The starting design was a 119-residue nanobody that sat on its target, an antenna protein, with all three CDRs against a surface made largely of strands and loops.

Target sequence: MTTDFEDYIIGHWTNKSQAQSNPHHFVSVEIIWKRHEEGYQSMNYKRAEGPDYFYRKKNHKFVQISDTEVLVENYHLDWTRHEDCDILFTFDGHAWHGQLACPGKCYGYRGDRVVSEIHAYGDKLHTMDQGYDIKTGELVWGSEQLYKFTRMGE

Starting nanobody: EVKLVESGGGLVQPGGSLRLSCAASGFTVSHYEMGWYRQTPGKQRDLVAEIDVLGYKRYGDSVKGRFTISRDNTKNTVYLQMNSLKPEDTAVYYCARIDDDDRPITTYWGQGTQVTVSS

A model of the two together, with the target as the first chain:
């Protein structure tokens, strides 16, 4: 059984079924993870708007720590490092589970504290990203529930 | 051509309300992060409110709880509802389209609308 992290992540993902079943809580979005230049790129966009109008785009490098641990480094589009926003994925025998390697230290450009959770099953990708106001501790953006993606039929 | 036209400014007494409108042309407002900023003479533009592509909203500290940003995609227009206005809210208010949440950020500005809060 392969544990190649890339095989669990790379692809074109949709939460169409989830968004159709629960449109008041979930926006219908797509994610593309692909090889890009010296590493990888992820791109998130609303399904209705298409990839030309993405709302998040990041560059990444995958650093293999061990057979069961991969560090995903996050970069801006110009390949400068997004400081302290790395995600450590751990393989549990079935899926890769990721969370911030340095909790409490990742900040968006607006200064909000970012929390990120990603679970990659091969055929499914579940994510939850949130931003908190550092002064009040209030949630200012992000989902309170997991976005649940499946692979696009190609 | 990207164009942003603010309206709805004016003179209002303390405690009053105003609604600002930003009519956009040359692009679709739902495709971009949109915002309102304000400026007094001699100072930098301050964040008032932003609404991202997914609809999440963010406010400057001094206006939280009093101001609300919203978007009407059918009219391609962004609004700022301003309640409980204070003399300190007196400024020129600018509508903005913000490209890319990451650095560097490209921002397109309207010409601004004056809001004056005075007795």
């Amino acid at each position: 059984m392969t544990t190649d992290f890339e095989d669990y992540i790379i692809g074109h993902w949709t939460n169409k079924s989830q968004a159709q079943s629960n449109p008041h809580h979930f926006v219908s979005v797509e994610i593309i993870w692909k090889r890009h230049e010296e590493g990888y790129q992820s791109m998130n966009y609303k399904r209705a708007e298409g990839p030309d109008y993405f709302y998040r785009k990041k560059n990444h490098k995958f650093v293999q720590i061990s057979d069961t641990e991969v560090l995903v480094e996050n970069y801006h589009l110009d390949w400068t490092r997004h400081e302290d926003c790395d995600i450590l994925f751990t393989f549990d025998g079935h899926a890769w589970h990721g969370q911030l390697a340095c909790p409490g230290k990742c900040y968006g450009y607006r200064g909000d504290r970012v929390v990120s959770e990603i679970h990659a099953y091969g055929d499914k990708l579940h994510t939850m990203d949130q931003g908190y106001d550092i002064k009040t501790g209030e949630l200012v953006w992000g989902s309170e529930q997991l976005y649940k993606f499946t692979r696009m039929g190609e | 051509e990207v164009k942003l036209v603010e309206s709805g400014g004016g003179l209002v007494q303390p405690g009053g309300s105003l609604r600002l409108s930003c009519a956009a042309s040359g692009f679709t407002v739902s495709h971009y992060e949109m915002g309102w900023y304000r400026q007094t003479p001699g100072k930098q533009r301050d964040l008032v409110a932003e609404i991202d592509v997914l609809g999440y909203k963010r406010y400057g500290d001094s206006v939280k709880g009093r101001f609300t940003i919203s978007r009407d995609n059918t009219k391609n227009t962004v609004y700022l509802q301003m309640n409980s206005l204070k003399p300190e809210d007196t400024a020129v208010y600018y509508c903005a389209r913000i490209d890319d949440d990451d650095r560097p950020i490209t921002t397109y500005w309207g010409q601004g609308t004056q809001v004056t809060v005075s007795s």

All structures and binding outcomes here came from computation rather than measurement. Numbering runs sequentially along each chain, without an antibody scheme.

In CDR1, H31 lay against target E49 and Y53, while E33 joined E50 of CDR2 in pairing with target R110. Further along CDR2, V53 and L54 rested on target K46 and Y55, and Y56 on target W141 and G142. CDR3 reached target K58 and H76 through D102, and target Y109 through I105. Each round altered the best design so far, the parent.

The first round tried L54→P, replacing the CDR2 leucine that nestled against target V27, K46 and Y55. The computed result was far weaker binding. No reliable pose emerged, but proline presumably both lost the leucine's nonpolar reach and constrained the loop backbone.

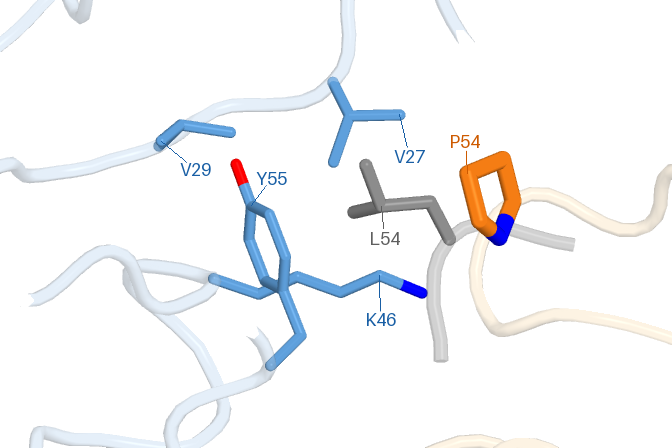
L54→P beside target V27, V29, K46 and Y55, with the old side chain gray, the new one orange and target residues blue. Each close-up shows one of several predicted models, with close polar atoms joined by dashes; the description keeps to bonds found in a majority of the models.

L54→D put a carboxylate in place of the same leucine. Its predicted effect, judged against the parent, was a large reduction in binding, and the complex could not be modelled with confidence. Despite the nearby target K46, this spot seemed to need hydrocarbon more than a complementary charge.

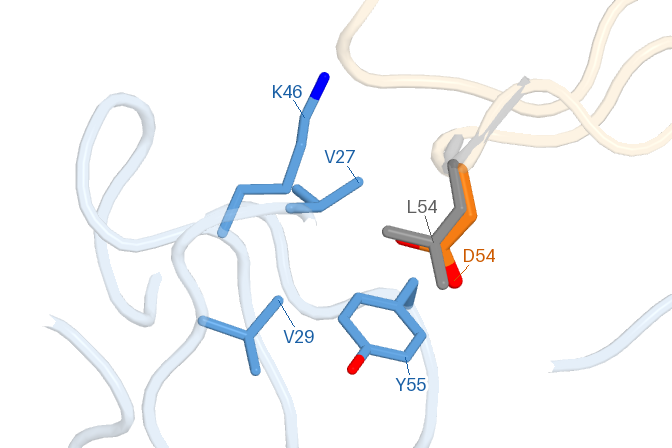
L54→D, laid onto the parent's pose, with target V27, V29, K46 and Y55.

H31→N/Y32→M changed CDR1, where H31 hydrogen-bonded to target E49 and leaned on target Y53, which Y32 only grazed. The pair probably impaired binding, according to the prediction, and left the pose uncertain. Losing ring surface near target Y53 may have mattered, though either substitution could have been responsible.

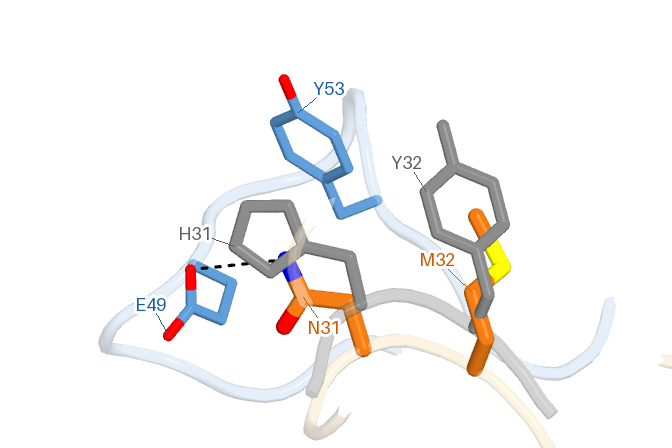
H31→N/Y32→M with target E49 and Y53.

In K57→F/R103→T, the old lysine had just brushed target V140, and the arginine target H76 and Y109. With these swapped in, the nanobody ended up a far weaker predicted binder, without a dependable pose. Such marginal contacts did not explain the size of the loss.

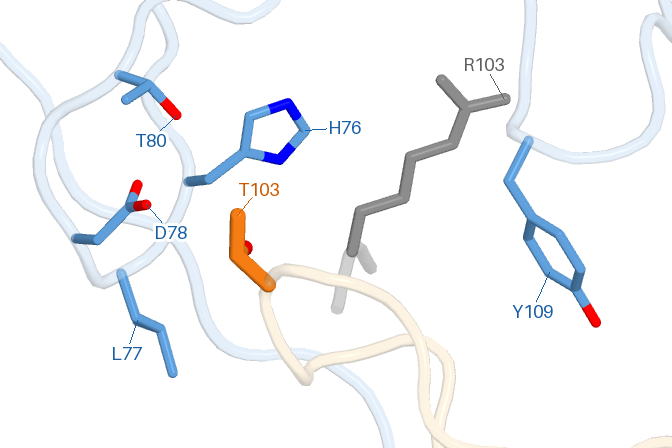
R103→T with target H76, L77, D78, T80 and Y109.

Next came E33→W/Y56→W. E33 hydrogen-bonded to target Y109 and formed a salt bridge with target R110, while Y56 lay on target W141 and G142 and hydrogen-bonded to the glycine's backbone. With both tryptophans, the binder was expected to bind far less avidly. It found no convincing placement, perhaps because the bulky rings sacrificed polar contacts and crowded their sites.

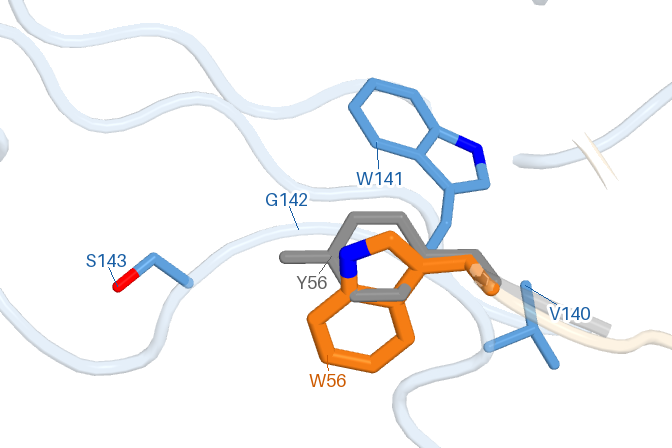
Y56→W with target V140, W141, G142 and S143.

Y32→F/V53→L altered the tyrosine that skimmed target Y53 and the valine that packed against target K46 and Y55, with a backbone hydrogen bond to that lysine. This variant was modelled as a far weaker binder than the parent, with no settled pose. Leucine may have been too long for the valine's space, although the missing tyrosine hydroxyl could not be excluded.

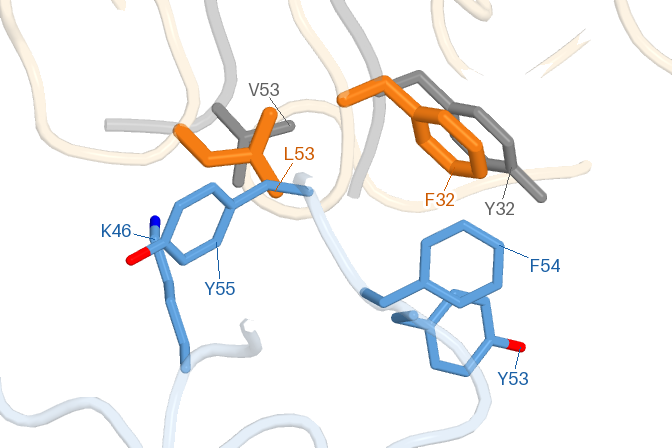
Y32→F/V53→L with target K46, Y53, F54 and Y55.

H31→D/D102→L replaced the histidine beside target E49 and Y53, along with the aspartate that salt-bridged target K58 and hydrogen-bonded to target H76. The calculation gave much weaker binding and no trustworthy complex. Plausibly, D31 repelled target E49 while L102 left target K58 without its partner.

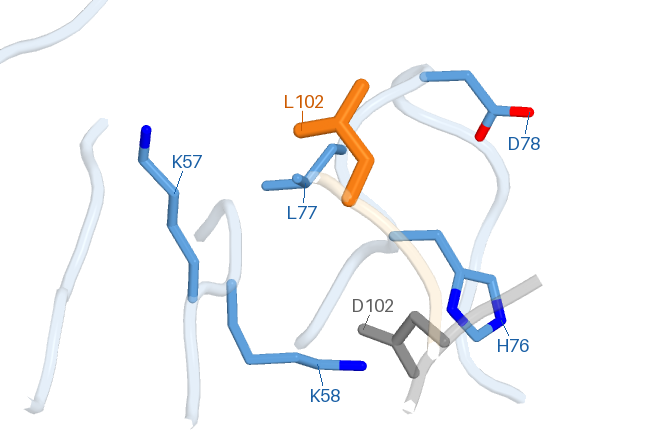
D102→L, laid onto the parent's pose, with target K57, K58, H76, L77 and D78.

S30→R lengthened a CDR1 residue that had only glancing contact with target K46 and E49. Its predicted effect on binding was about neutral, so the parent stayed. R30 did pack against target E49 and form a salt bridge, but the cost of desolvating and ordering a flexible side chain may have cancelled the benefit.

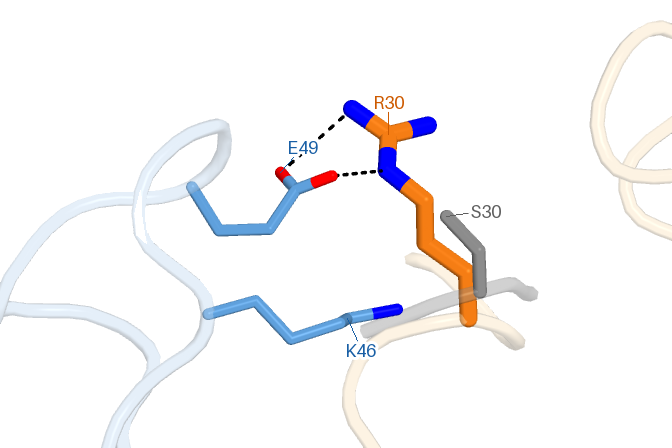
S30→R with target K46 and E49.

Y56→R changed only the tyrosine lying across target W141 and G142. By the prediction, it probably impaired binding severely, and no pose was well supported. Made alone, this substitution suggested that the target loop suited a flat phenol ring much better than a flexible cation.

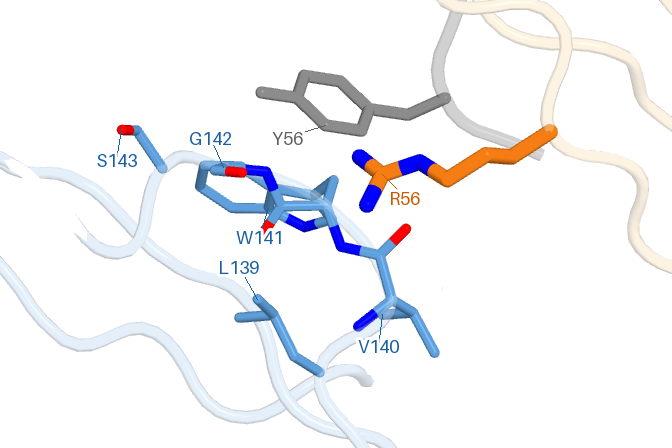
Y56→R with target L139, V140, W141, G142 and S143.

H31→R/D100→I returned to the histidine at target E49 and Y53 and also replaced a CDR3 aspartate that had no steady contact. With this swap the nanobody ended up a stronger predicted binder and became the parent. R31 salt-bridged target E49 and both packed against and hydrogen-bonded to target Y53, while I100 and the unchanged I98 settled onto target Y109. Charge pairing, added nonpolar contact or both could have accounted for the gain.

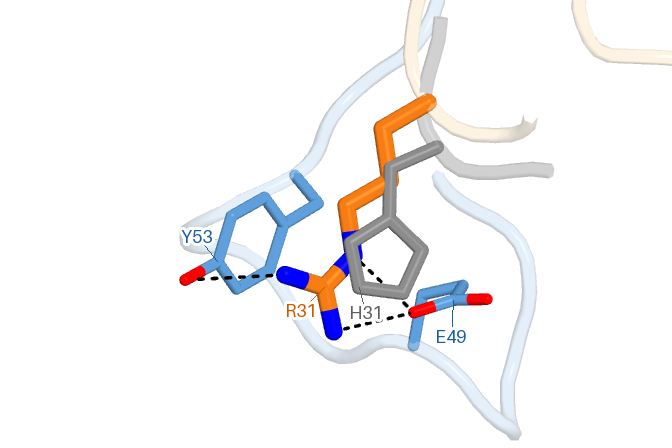
H31→R with target E49 and Y53.

On that parent, Y56→L/I98→Q replaced the ring on target W141 and G142 and the isoleucine on target Y109. The resulting binder was expected to hold the target far less tightly, and its placement was unresolved. The loss fitted a need for tyrosine at binder position 56, though the polar Q98 may have contributed.

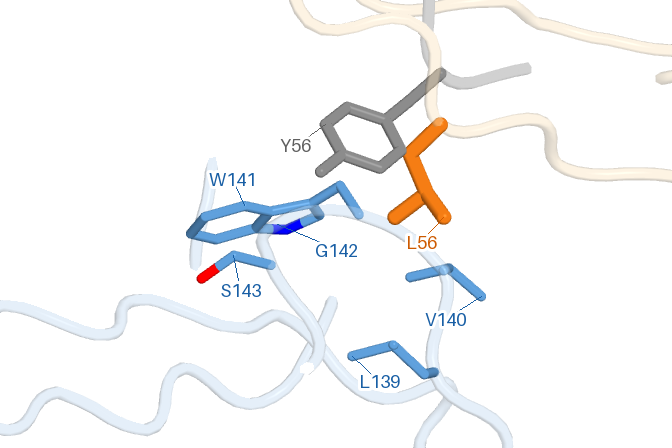
Y56→L with target L139, V140, W141, G142 and S143.

L54→G removed the side chain that met target V27, K46 and Y55. This variant was a much weaker computed binder than the parent and lacked a credible pose. Together with proline and aspartate, glycine pointed to the leucine's nonpolar bulk as the likely requirement.

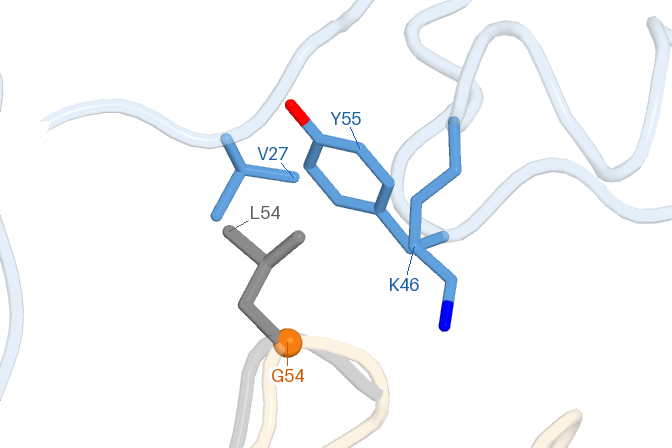
L54→G, laid onto the parent's pose, with target V27, K46 and Y55.

P104→D changed a CDR3 proline with no persistent target contact. Tighter binding was computed, and the substitution was carried forward. D104 made no steady contact either, but the interface shifted elsewhere. Binder S30 gained a hydrogen bond to target E49, R58 met target V140, and Y56 moved its hydrogen bond from the backbone of target G142 to that of S143. Binder D61 no longer lay near the like-charged target D133, and I98 left target Y109. The benefit was presumably indirect, perhaps through a freer loop.

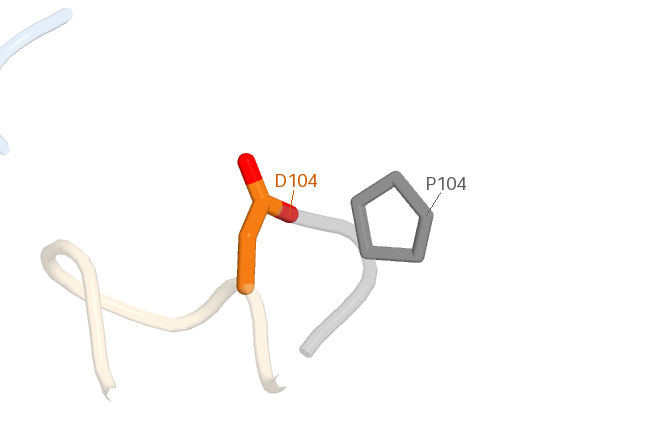
P104→D, with the old binder laid onto the new pose and no target residue close enough to draw.

R31→E/R103→N replaced the arginine on target E49 and Y53 and the CDR3 arginine, which by now salt-bridged target D78 and hydrogen-bonded to target H76 and T80. The predicted effect was a steep reduction in binding, with no reliable pose. Both arginines had faced target carboxylates, so lost charge pairing was a likely cause, possibly compounded by repulsion from E31.

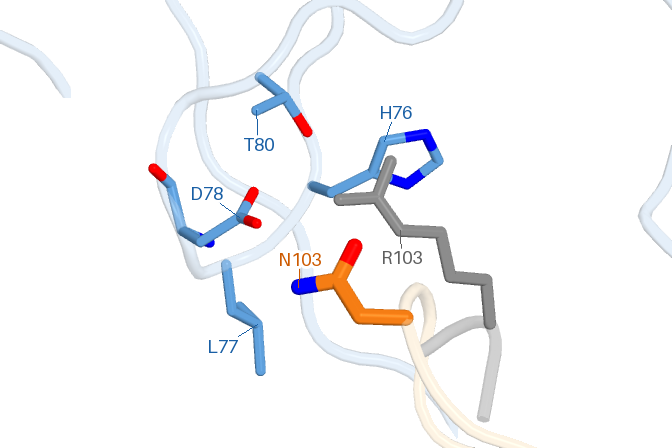
R103→N with target H76, L77, D78 and T80.

I100→V/D101→V trimmed the isoleucine on target Y109 and replaced an aspartate with no stable target partner. Judging by the model, this probably improved binding, and both valines were kept. V100 still touched target Y109, V101 packed against target F54, and D102 regained its salt bridge to target K58. The new nonpolar contact was an attractive explanation, but neither valine was tested alone.

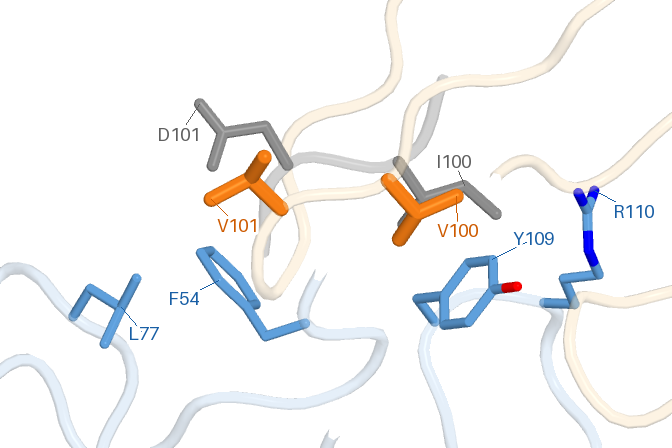
I100→V/D101→V with target F54, L77, Y109 and R110.

V100→E/R103→Y changed the valine on target Y109 and the arginine that engaged target H76, D78 and T80. The swap left a weaker predicted binder, and the parent stood. E100 still lay on target Y109, while Y103 packed against target H76, H82, G108 and Y109, hydrogen-bonding to H82 and the backbone of target Y107. However, the salt bridge to target D78 was gone, and binder D102 now sat near that like charge. Poorer electrostatics may have outweighed the added packing.

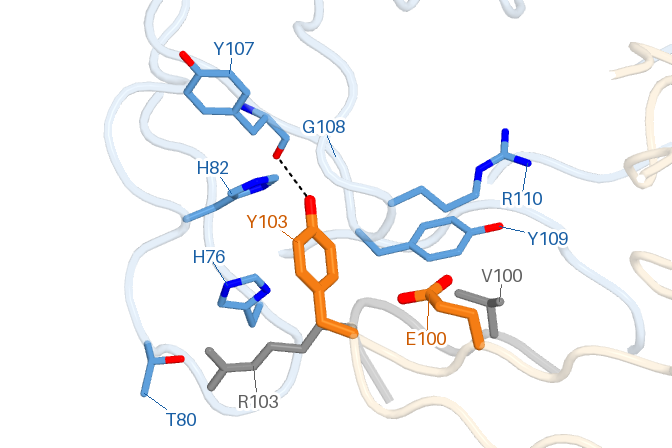
V100→E/R103→Y with target H76, T80, H82, Y107, G108, Y109 and R110.

The best design overall carried H31→R/D100→V/D101→V/P104→D. It was predicted to bind far better than the start, with a confidently modelled interface.

Its sequence: EVKLVESGGGLVQPGGSLRLSCAASGFTVSRYEMGWYRQTPGKQRDLVAEIDVLGYKRYGDSVKGRFTISRDNTKNTVYLQMNSLKPEDTAVYYCARIDVVDRDITTYWGQGTQVTVSS

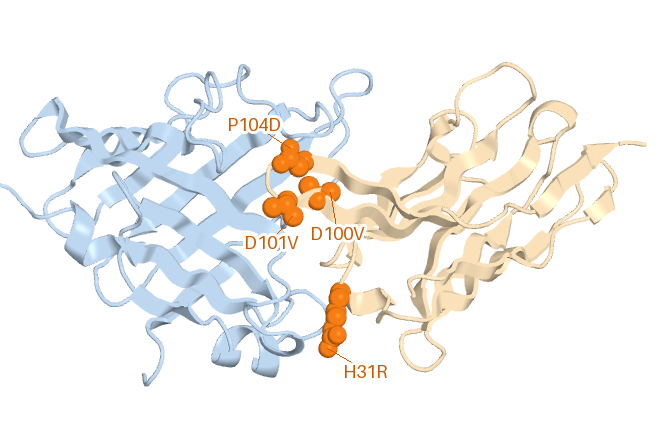
The whole final complex, with the target pale blue, the binder pale orange and side chains that differ from the start as orange spheres.

Against this target, the predictions favored keeping the CDR2 contacts intact: leucine at 54 against target V27, K46 and Y55, and tyrosine at 56 along target W141 to S143. Single substitutions supported those choices, whereas the case for binder V53 and E33 rested on paired changes. The favored designs also matched charges, setting binder R31 against target E49, E33 and E50 against target R110, D102 against target K58, and R103 against target D78. In CDR3 they had small nonpolar side chains at 100 and 101, facing target Y109 and F54, and aspartate rather than proline at 104.

The predictions argued against stripping nonpolar bulk from binder position 54, replacing the tyrosine at 56, placing an acid at 31 or 100, or giving up the arginine at 103, though the acids and that arginine were tested only alongside other changes. Extra contacts alone did not ensure better predicted binding, especially when they came at the expense of an existing charge pair.